# Interface changes in an antibody Fv against a fimbrial protein

The target, a fimbrial protein from Enterobacteriaceae: MKKSILASVIALGMVSGLAQAAGNEVQFVGSVVATTCDLEASGTGSDAGLVKNIIELGQTKINTPGKEVTFAFKPVNNAQNQQNQQNCEQLAGSNSKVVLTWNSNAFDGQNGLGAISGAASDAFVTVQALNADTNNNVVMLTSGDSQEFAAAKLASDGLQYKAQLVGKTQPGDFQTASKFTVHYK

The starting binder, with heavy and light variable domains: VH: QVQLVQSGAEVKKPGASVKLSCKASGYGLTKVQAHWVRQAPGQSLEWLGWIRPQSNKTQYSQKFQDRVTITRDTSARTSYMELSSLRSGDTAVYFCARPLLQPGSNYFAYWGKGTLVTVSS VL: DIQMTQSPDSLAVSLGERATINCKSSQSLFFGYNKKDQLAWYQQKPGQPPKVLIYWASTRASGVPDRFSASGSGTDFTLTISSLQAADVAVYYCHQTLSSPGTFGQGTKVEIK

The predicted pose of the binder on its target:
Amino acid sequence: MKKSILASVIALGMVSGLAQAAGNEVQFVGSVVATTCDLEASGTGSDAGLVKNIIELGQTKINTPGKEVTFAFKPVNNAQNQQNQQNCEQLAGSNSKVVLTWNSNAFDGQNGLGAISGAASDAFVTVQALNADTNNNVVMLTSGDSQEFAAAKLASDGLQYKAQLVGKTQPGDFQTASKFTVHYK
Amino acid sequence: QVQLVQSGAEVKKPGASVKLSCKASGYGLTKVQAHWVRQAPGQSLEWLGWIRPQSNKTQYSQKFQDRVTITRDTSARTSYMELSSLRSGDTAVYFCARPLLQPGSNYFAYWGKGTLVTVSS
Amino acid sequence: DIQMTQSPDSLAVSLGERATINCKSSQSLFFGYNKKDQLAWYQQKPGQPPKVLIYWASTRASGVPDRFSASGSGTDFTLTISSLQAADVAVYYCHQTLSSPGTFGQGTKVEIK
């Protein structure tokens, strides 16, 4: 599942244009960008880098918040993707902004990311940004929630987040997921 | 300007089904769980179930799980509750309700005016 | 299911006097995530839907007059109307929101003596 970073810029422009369109008009808006940067998520600290795009939250008790686990989105960095490193460095040296948008059917409209699978069916995960310029330290509750970061962070600590599994009344395994979309402005 | 508008009163015979609607208007109401609660005459409130804002995932009270179906039409900003195999004990006012879009706030901040369903032979 | 028991079932209080309603849950309503008891109080007047007065056991909802206050923790909760007014004649319900299904007390009818 390779990224579609190039497509993410279009969605925000389309929403703005549709809000102002005449009643019998459909607007098609978008942009063409000079470069894009592919990102991947991994834990930070002692759990960093073991499995990309999987954040291990550990165990918690019923009715109890678990430990806060930090993770970051960083440029994908491997030998088969050296153009991506150059693209990310170019963006990090610019005045560009990075916008991460989160989408999931697991957003429960109340607490955060609810269960997709597992017996802990009323547990949830909170996710919030730690170094964003917008919506920083705000738990995401709905699909389409986004945070904006200075692109310079792509060359440093990355786009930082924390996640926390919160147990409620049902014990058991818990899995949830969200897609992320990246665009640059 | 935030409100939940429910469909009108219904009279049904035992064994029939009823489908009630609840249209949301106002900021944020389509982004939260849609709940349904009923109140029989002279009785307390009784939760029936909810549906998620972004999927068709539902949760129902065990008492009603074999007879209740909660759906929604996102484009119409409307939640539906259908109760089948009606019996006289299902005579009640049926409310739609919504929590605030706020973590840990599971109380019902917004209520529709209720729809009376009368089941009589 | 968490059982919610209110007392008294009905209460007659003179205008301007204090009304006290109790609610007891069959298990603790404390939620470790937000460190709040998941208990709400609603007012319901005849022919109307419920209206939230208090959430998280003691937090007054926006627009609710100061004469309504609430306290309690764990399994024991109290709603107090410090100076009863005619507009306060209603049925009052407690509601736990910790565990599905969320459950309500049987209600307490408050009347003017």

The site is mostly loop. Heavy-chain residues lie along target N105 to N111 and reach A115 and L141 to S143, while the light chain meets target N63, K168 and the strand residues F124, T126 and V166. Numbering runs sequentially along each chain, and binder residues are marked heavy or light.

All structures and shifts in binding here are computed, and none has been checked by measurement. Each variant is built on and compared with the template, the best design so far.

## The heavy and light sides of the site

The first variant pairs heavy Q54M with light Y33I. In the template, heavy Q54 rests against target S143, and light Y33 lies on target F124, T126 and V166. Predicted effect on the binder's hold: looser.

The variant has no reliable pose, so its contacts cannot be read. Isoleucine may cover the strand residues less well than a flat ring, but either change could be responsible.

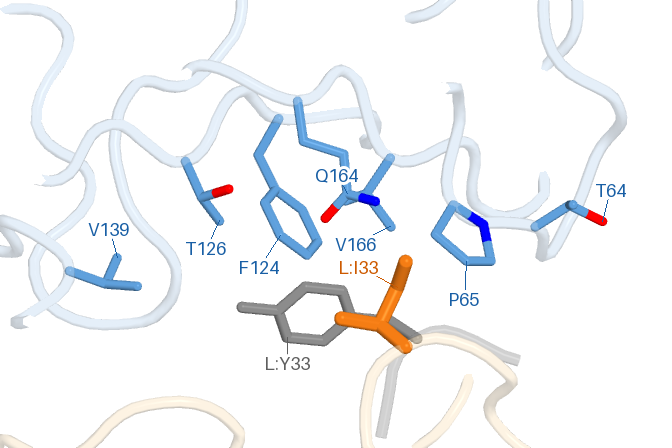
Light Y33I laid onto the template's pose, with the old side chain in gray, the new one in orange and target residues, including F124, T126 and V166, in blue. Here and below, any dashes link polar atoms that lie close in one sampled model; a bond that most other predictions lack is treated as absent in the text.

## Around target Q110 and T169

Heavy G104S adds a side chain to a CDR-H3 glycine whose backbone hydrogen-bonds to target N111. Our model suggests that this hinders recognition of the target.

No convincing placement emerges. A small polar group may cost the loop some of glycine's freedom while offering little packing in return.

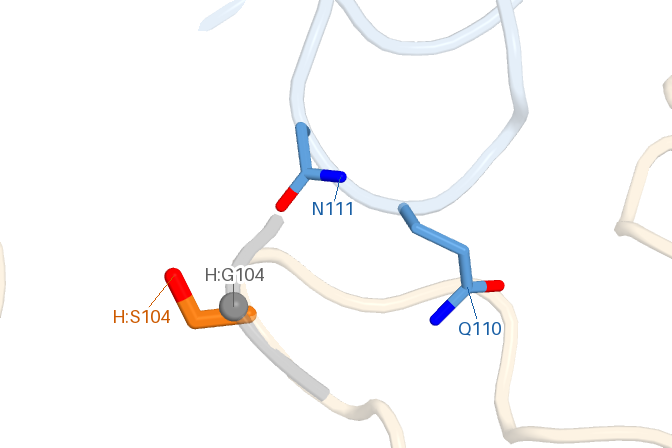
Heavy G104S beside target Q110 and N111.

Next come heavy L100A and light S99T, at residues that only graze target Q110 and T169, respectively. The modelled complex is likely looser than with the template.

Its pose is uncertain, and such faint contacts do not explain the loss. The leucine might support the shape of CDR-H3, though its change is not tested alone.

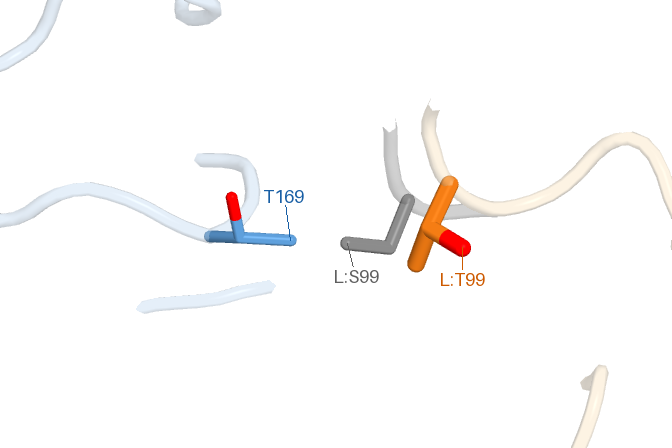
Light S99T beside target T169.

## The target loops at N105 and T142

Heavy P53S replaces a CDR-H2 proline that sits against target D108 and G109. The computed call: worse.

The model cannot settle on a binding position. Proline both restrains the backbone and offers a nonpolar ring, and serine plausibly gives up both advantages.

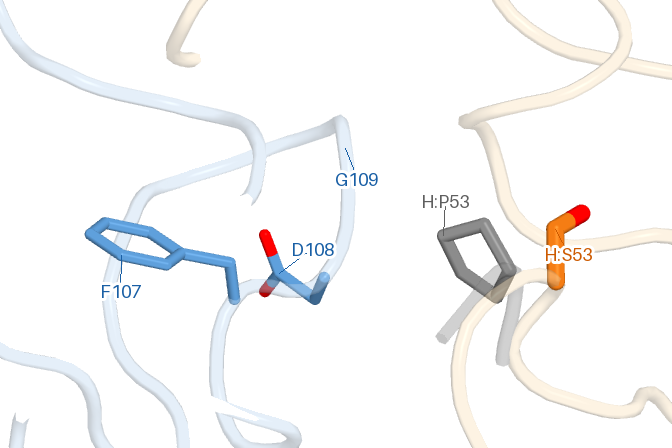
Heavy P53S near target F107, D108 and G109.

Heavy K31M and heavy L101F are made together. The lysine leans on target T142, and the leucine touches target G109, L141 and T142. Should the pair be adopted, the target is expected to be held more weakly.

Again there is no dependable pose. Phenylalanine may be too bulky between the two target loops, or the lysine's charge may matter; this variant cannot separate them.

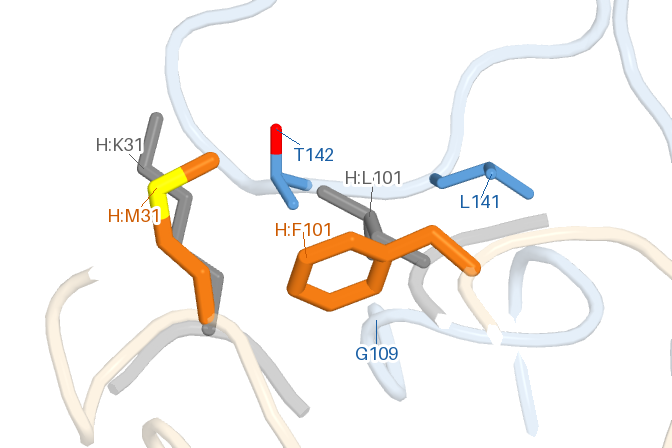
Heavy L101F and heavy K31M with target G109, L141 and T142.

The next change is heavy S55T, at a serine lying against target N105. Its predicted effect is a looser hold.

The complex is not placed with any certainty. Threonine keeps the hydroxyl and adds a branching methyl, which suggests that this turn tolerates little extra bulk.

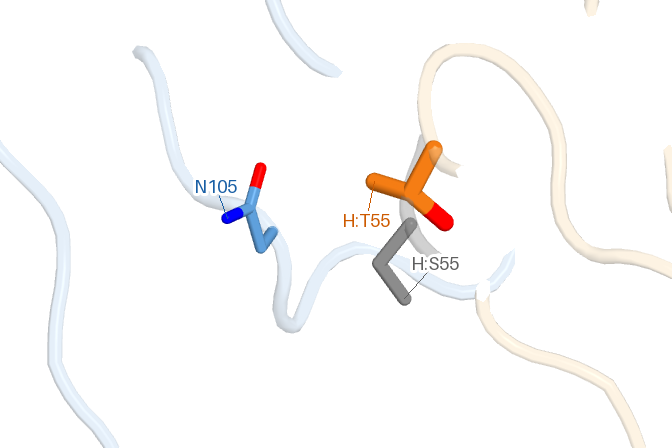
Heavy S55T beside target N105.

## The CDR-L3 edge

Light L98I and light S99N alter neighbors: the leucine's backbone hydrogen-bonds to target K168, and the serine brushes target T169. Our model suggests that the pair leaves recognition about the same.

Light I98 keeps the bond, as a backbone contact can, and light N99 remains marginal. Heavy L100 gains a backbone bond to target Q110, while heavy R52 and K57 lose their bonds to target A115 and light G32 loses its bond to target N63. Neither change is kept.

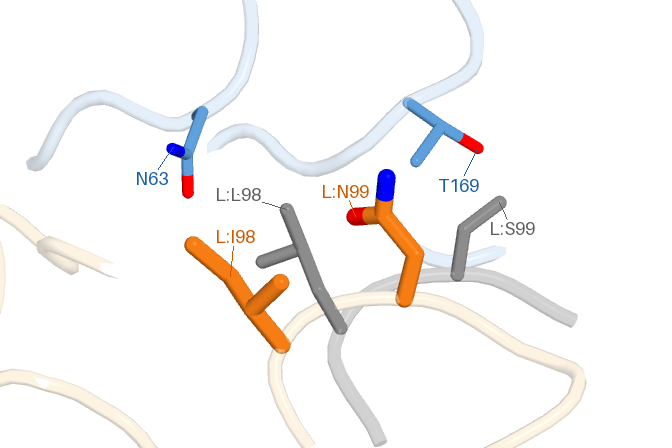
Light L98I and light S99N with target N63 and T169.

## Between target N105 and S143

Heavy Q54S shortens the glutamine that rests on target S143. The predicted complex is likely no different in tightness from the template's.

The serine touches target N105 instead, and the bonds from heavy K57 to target A115 and light G32 to target N63 drop out. The glutamine apparently contributes little that serine cannot replace, and the template stays.

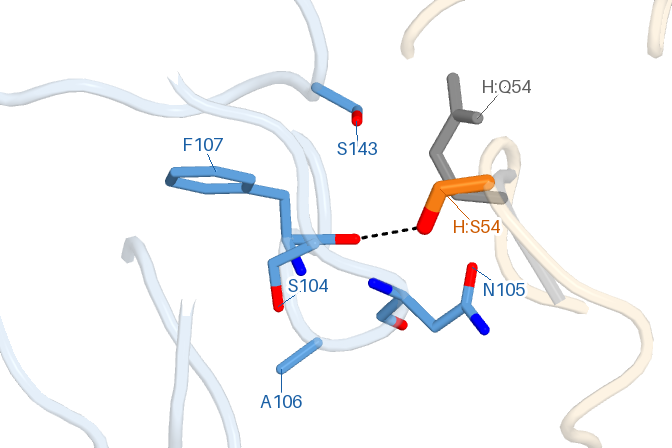
Heavy Q54S among target N105, F107 and S143.

Heavy Q54Y puts an aromatic ring in place of the same glutamine on target S143. The computed call: far better.

The tyrosine contacts target N105, F107, T142 and S143 and hydrogen-bonds to the backbone of S143. Bridging the two loops seems to outweigh the loss of the heavy K57 and light G32 bonds and of heavy L101's contact with target L141. This variant becomes the template.

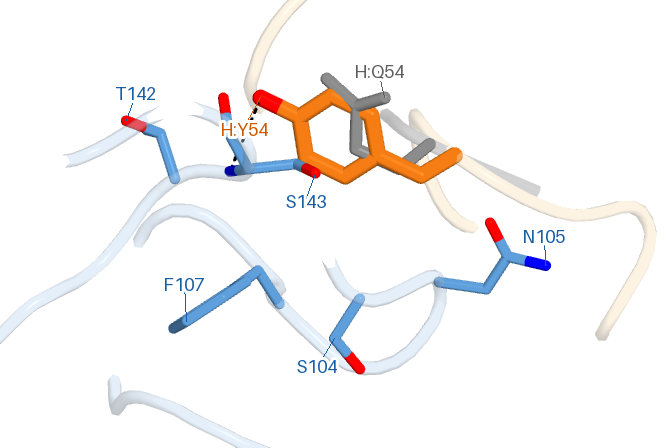
Heavy Q54Y among target N105, F107, T142 and S143.

## Beside target N105, N111 and L141

Heavy S55Y and heavy P103Y replace the serine on target N105 and a proline on target L141. Should both be adopted, the target is predicted to be held far more weakly.

No credible pose results. Crowding at heavy 55 would fit the threonine result, but the tyrosine at heavy 103 could also be responsible.

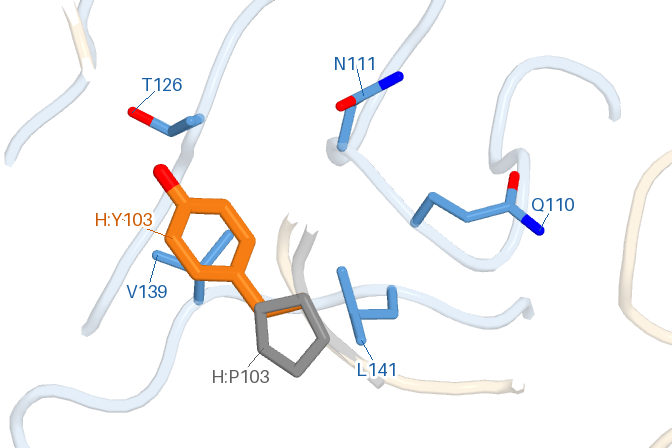
Heavy P103Y near target Q110, N111, V139 and L141.

The next change is heavy G104L. In the current template, this glycine makes a backbone-to-backbone hydrogen bond with target Q110. Predicted effect on the hold: tighter.

Leucine keeps that bond and adds contact with target N111, while light Y33 picks up target P65. There is evidently room here, and a larger nonpolar group may repay the lost flexibility where serine, on the earlier template, does not. Heavy G104L is carried forward.

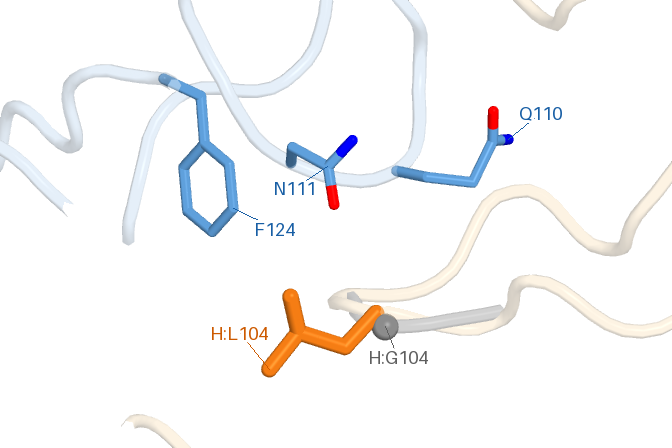
Heavy G104L with target Q110, N111 and F124.

## The groove by target F107

Heavy Y54H swaps out the tyrosine that spans target N105, F107, T142 and S143 and bonds to the S143 backbone. Our model suggests that this hinders recognition.

Histidine retains target N105, F107 and S143 but loses T142 and the hydrogen bond. The smaller ring probably lacks the reach.

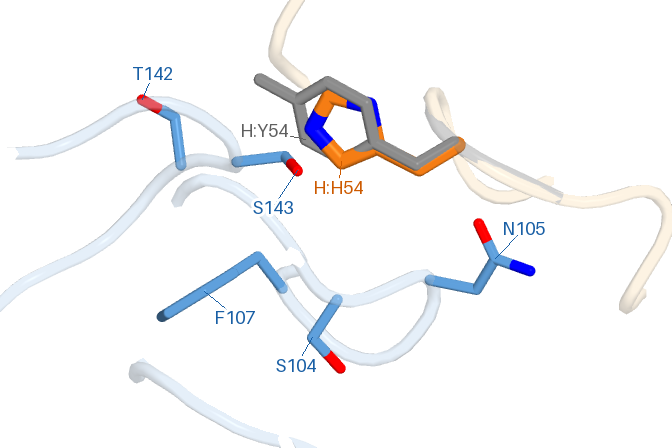
Heavy Y54H among target N105, F107, T142 and S143.

Heavy Y54D replaces the same bridging tyrosine with a short acid. The modelled complex is likely looser than with the template.

Aspartate only skims target N105 and S143, and a new contact between heavy R52 and target A106 does not compensate. A small charged group appears poorly suited to covering target F107, so the tyrosine stays.

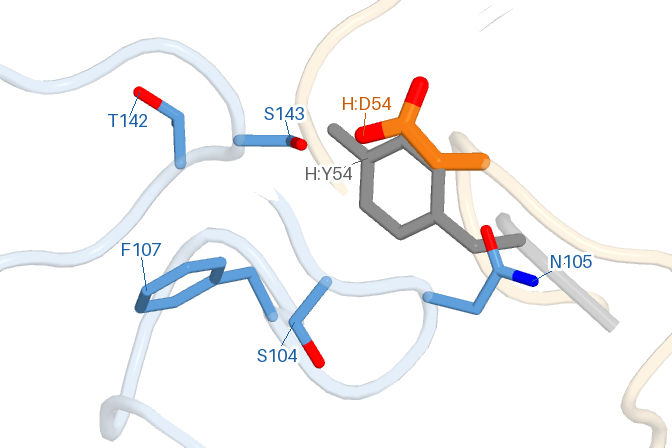
Heavy Y54D among target N105, F107, T142 and S143.

## Target D108 to N111

Heavy Q33K is combined with heavy P103H. In this template the glutamine is only faintly in touch with target D108 and Q110, and the proline rests on target L141. The computed call: better.

Heavy K33 lies against target D108, where opposite charges may help. Heavy H103 hydrogen-bonds to the target Q110 backbone and contacts N111, V139 and L141. Heavy Q102 gains a backbone bond with target G109 and heavy N106 meets target Q110, while heavy L104 leaves target N111 and light Y33 leaves target T126. Both changes are kept, and the credit cannot be divided.

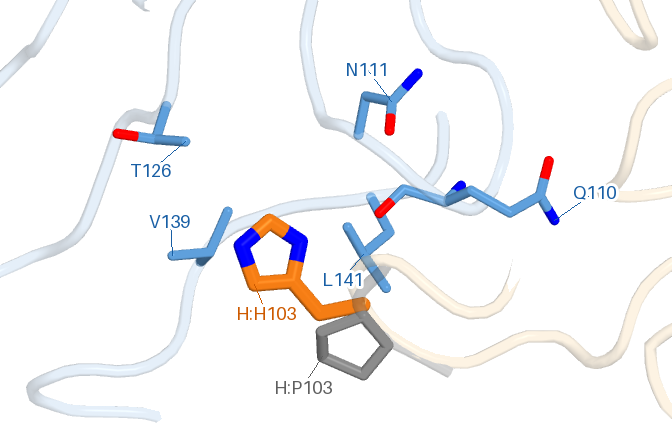
Heavy P103H with target Q110, N111, V139 and L141.

## The complete interface

The best design carries heavy Q33K, Q54Y, P103H and G104L, with the light chain unchanged: VH: QVQLVQSGAEVKKPGASVKLSCKASGYGLTKVKAHWVRQAPGQSLEWLGWIRPYSNKTQYSQKFQDRVTITRDTSARTSYMELSSLRSGDTAVYFCARPLLQHLSNYFAYWGKGTLVTVSS VL: DIQMTQSPDSLAVSLGERATINCKSSQSLFFGYNKKDQLAWYQQKPGQPPKVLIYWASTRASGVPDRFSASGSGTDFTLTISSLQAADVAVYYCHQTLSSPGTFGQGTKVEIK

Its pose is modelled with confidence, and it is predicted to bind far better than the start. In this final structure, heavy L104 also reaches target F124. Heavy Y54 keeps its packing but not the hydrogen bond to target S143, so that bond is the less certain part of its contribution.

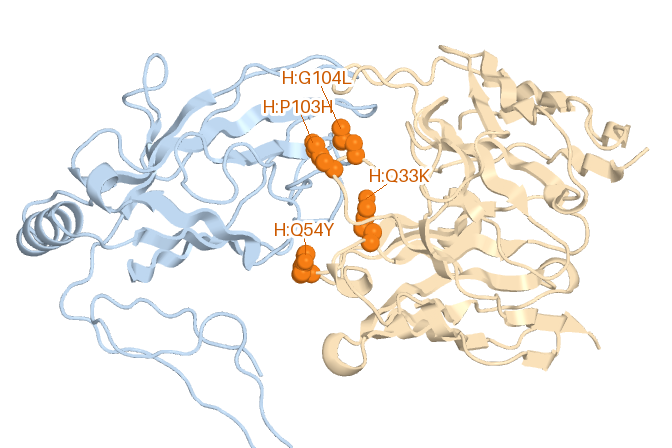
The final complex, with the target in pale blue, the binder in pale orange and side chains that differ from the start as orange spheres.

## What the target wants

The predictions most clearly favor tyrosine at heavy 54, a large ring bridging target N105 and F107 to T142 and S143. At heavy 104 they favor a nonpolar leucine. They also favor, as a pair, a positive lysine at heavy 33 against target D108 and a hydrogen-bonding histidine at heavy 103. Around these, the CDR-H3 backbone bonds to target G109 and Q110, and the aromatic light F31 and Y33 cover target F124 and V166.

The predictions favor keeping proline at heavy 53 and a small serine at heavy 55, and avoiding serine at heavy 104 or trading the heavy 54 tyrosine for histidine or aspartate. Heavy K31, L100 and L101 and light Y33 are more tentatively worth keeping, since their replacements fare worse only in paired changes.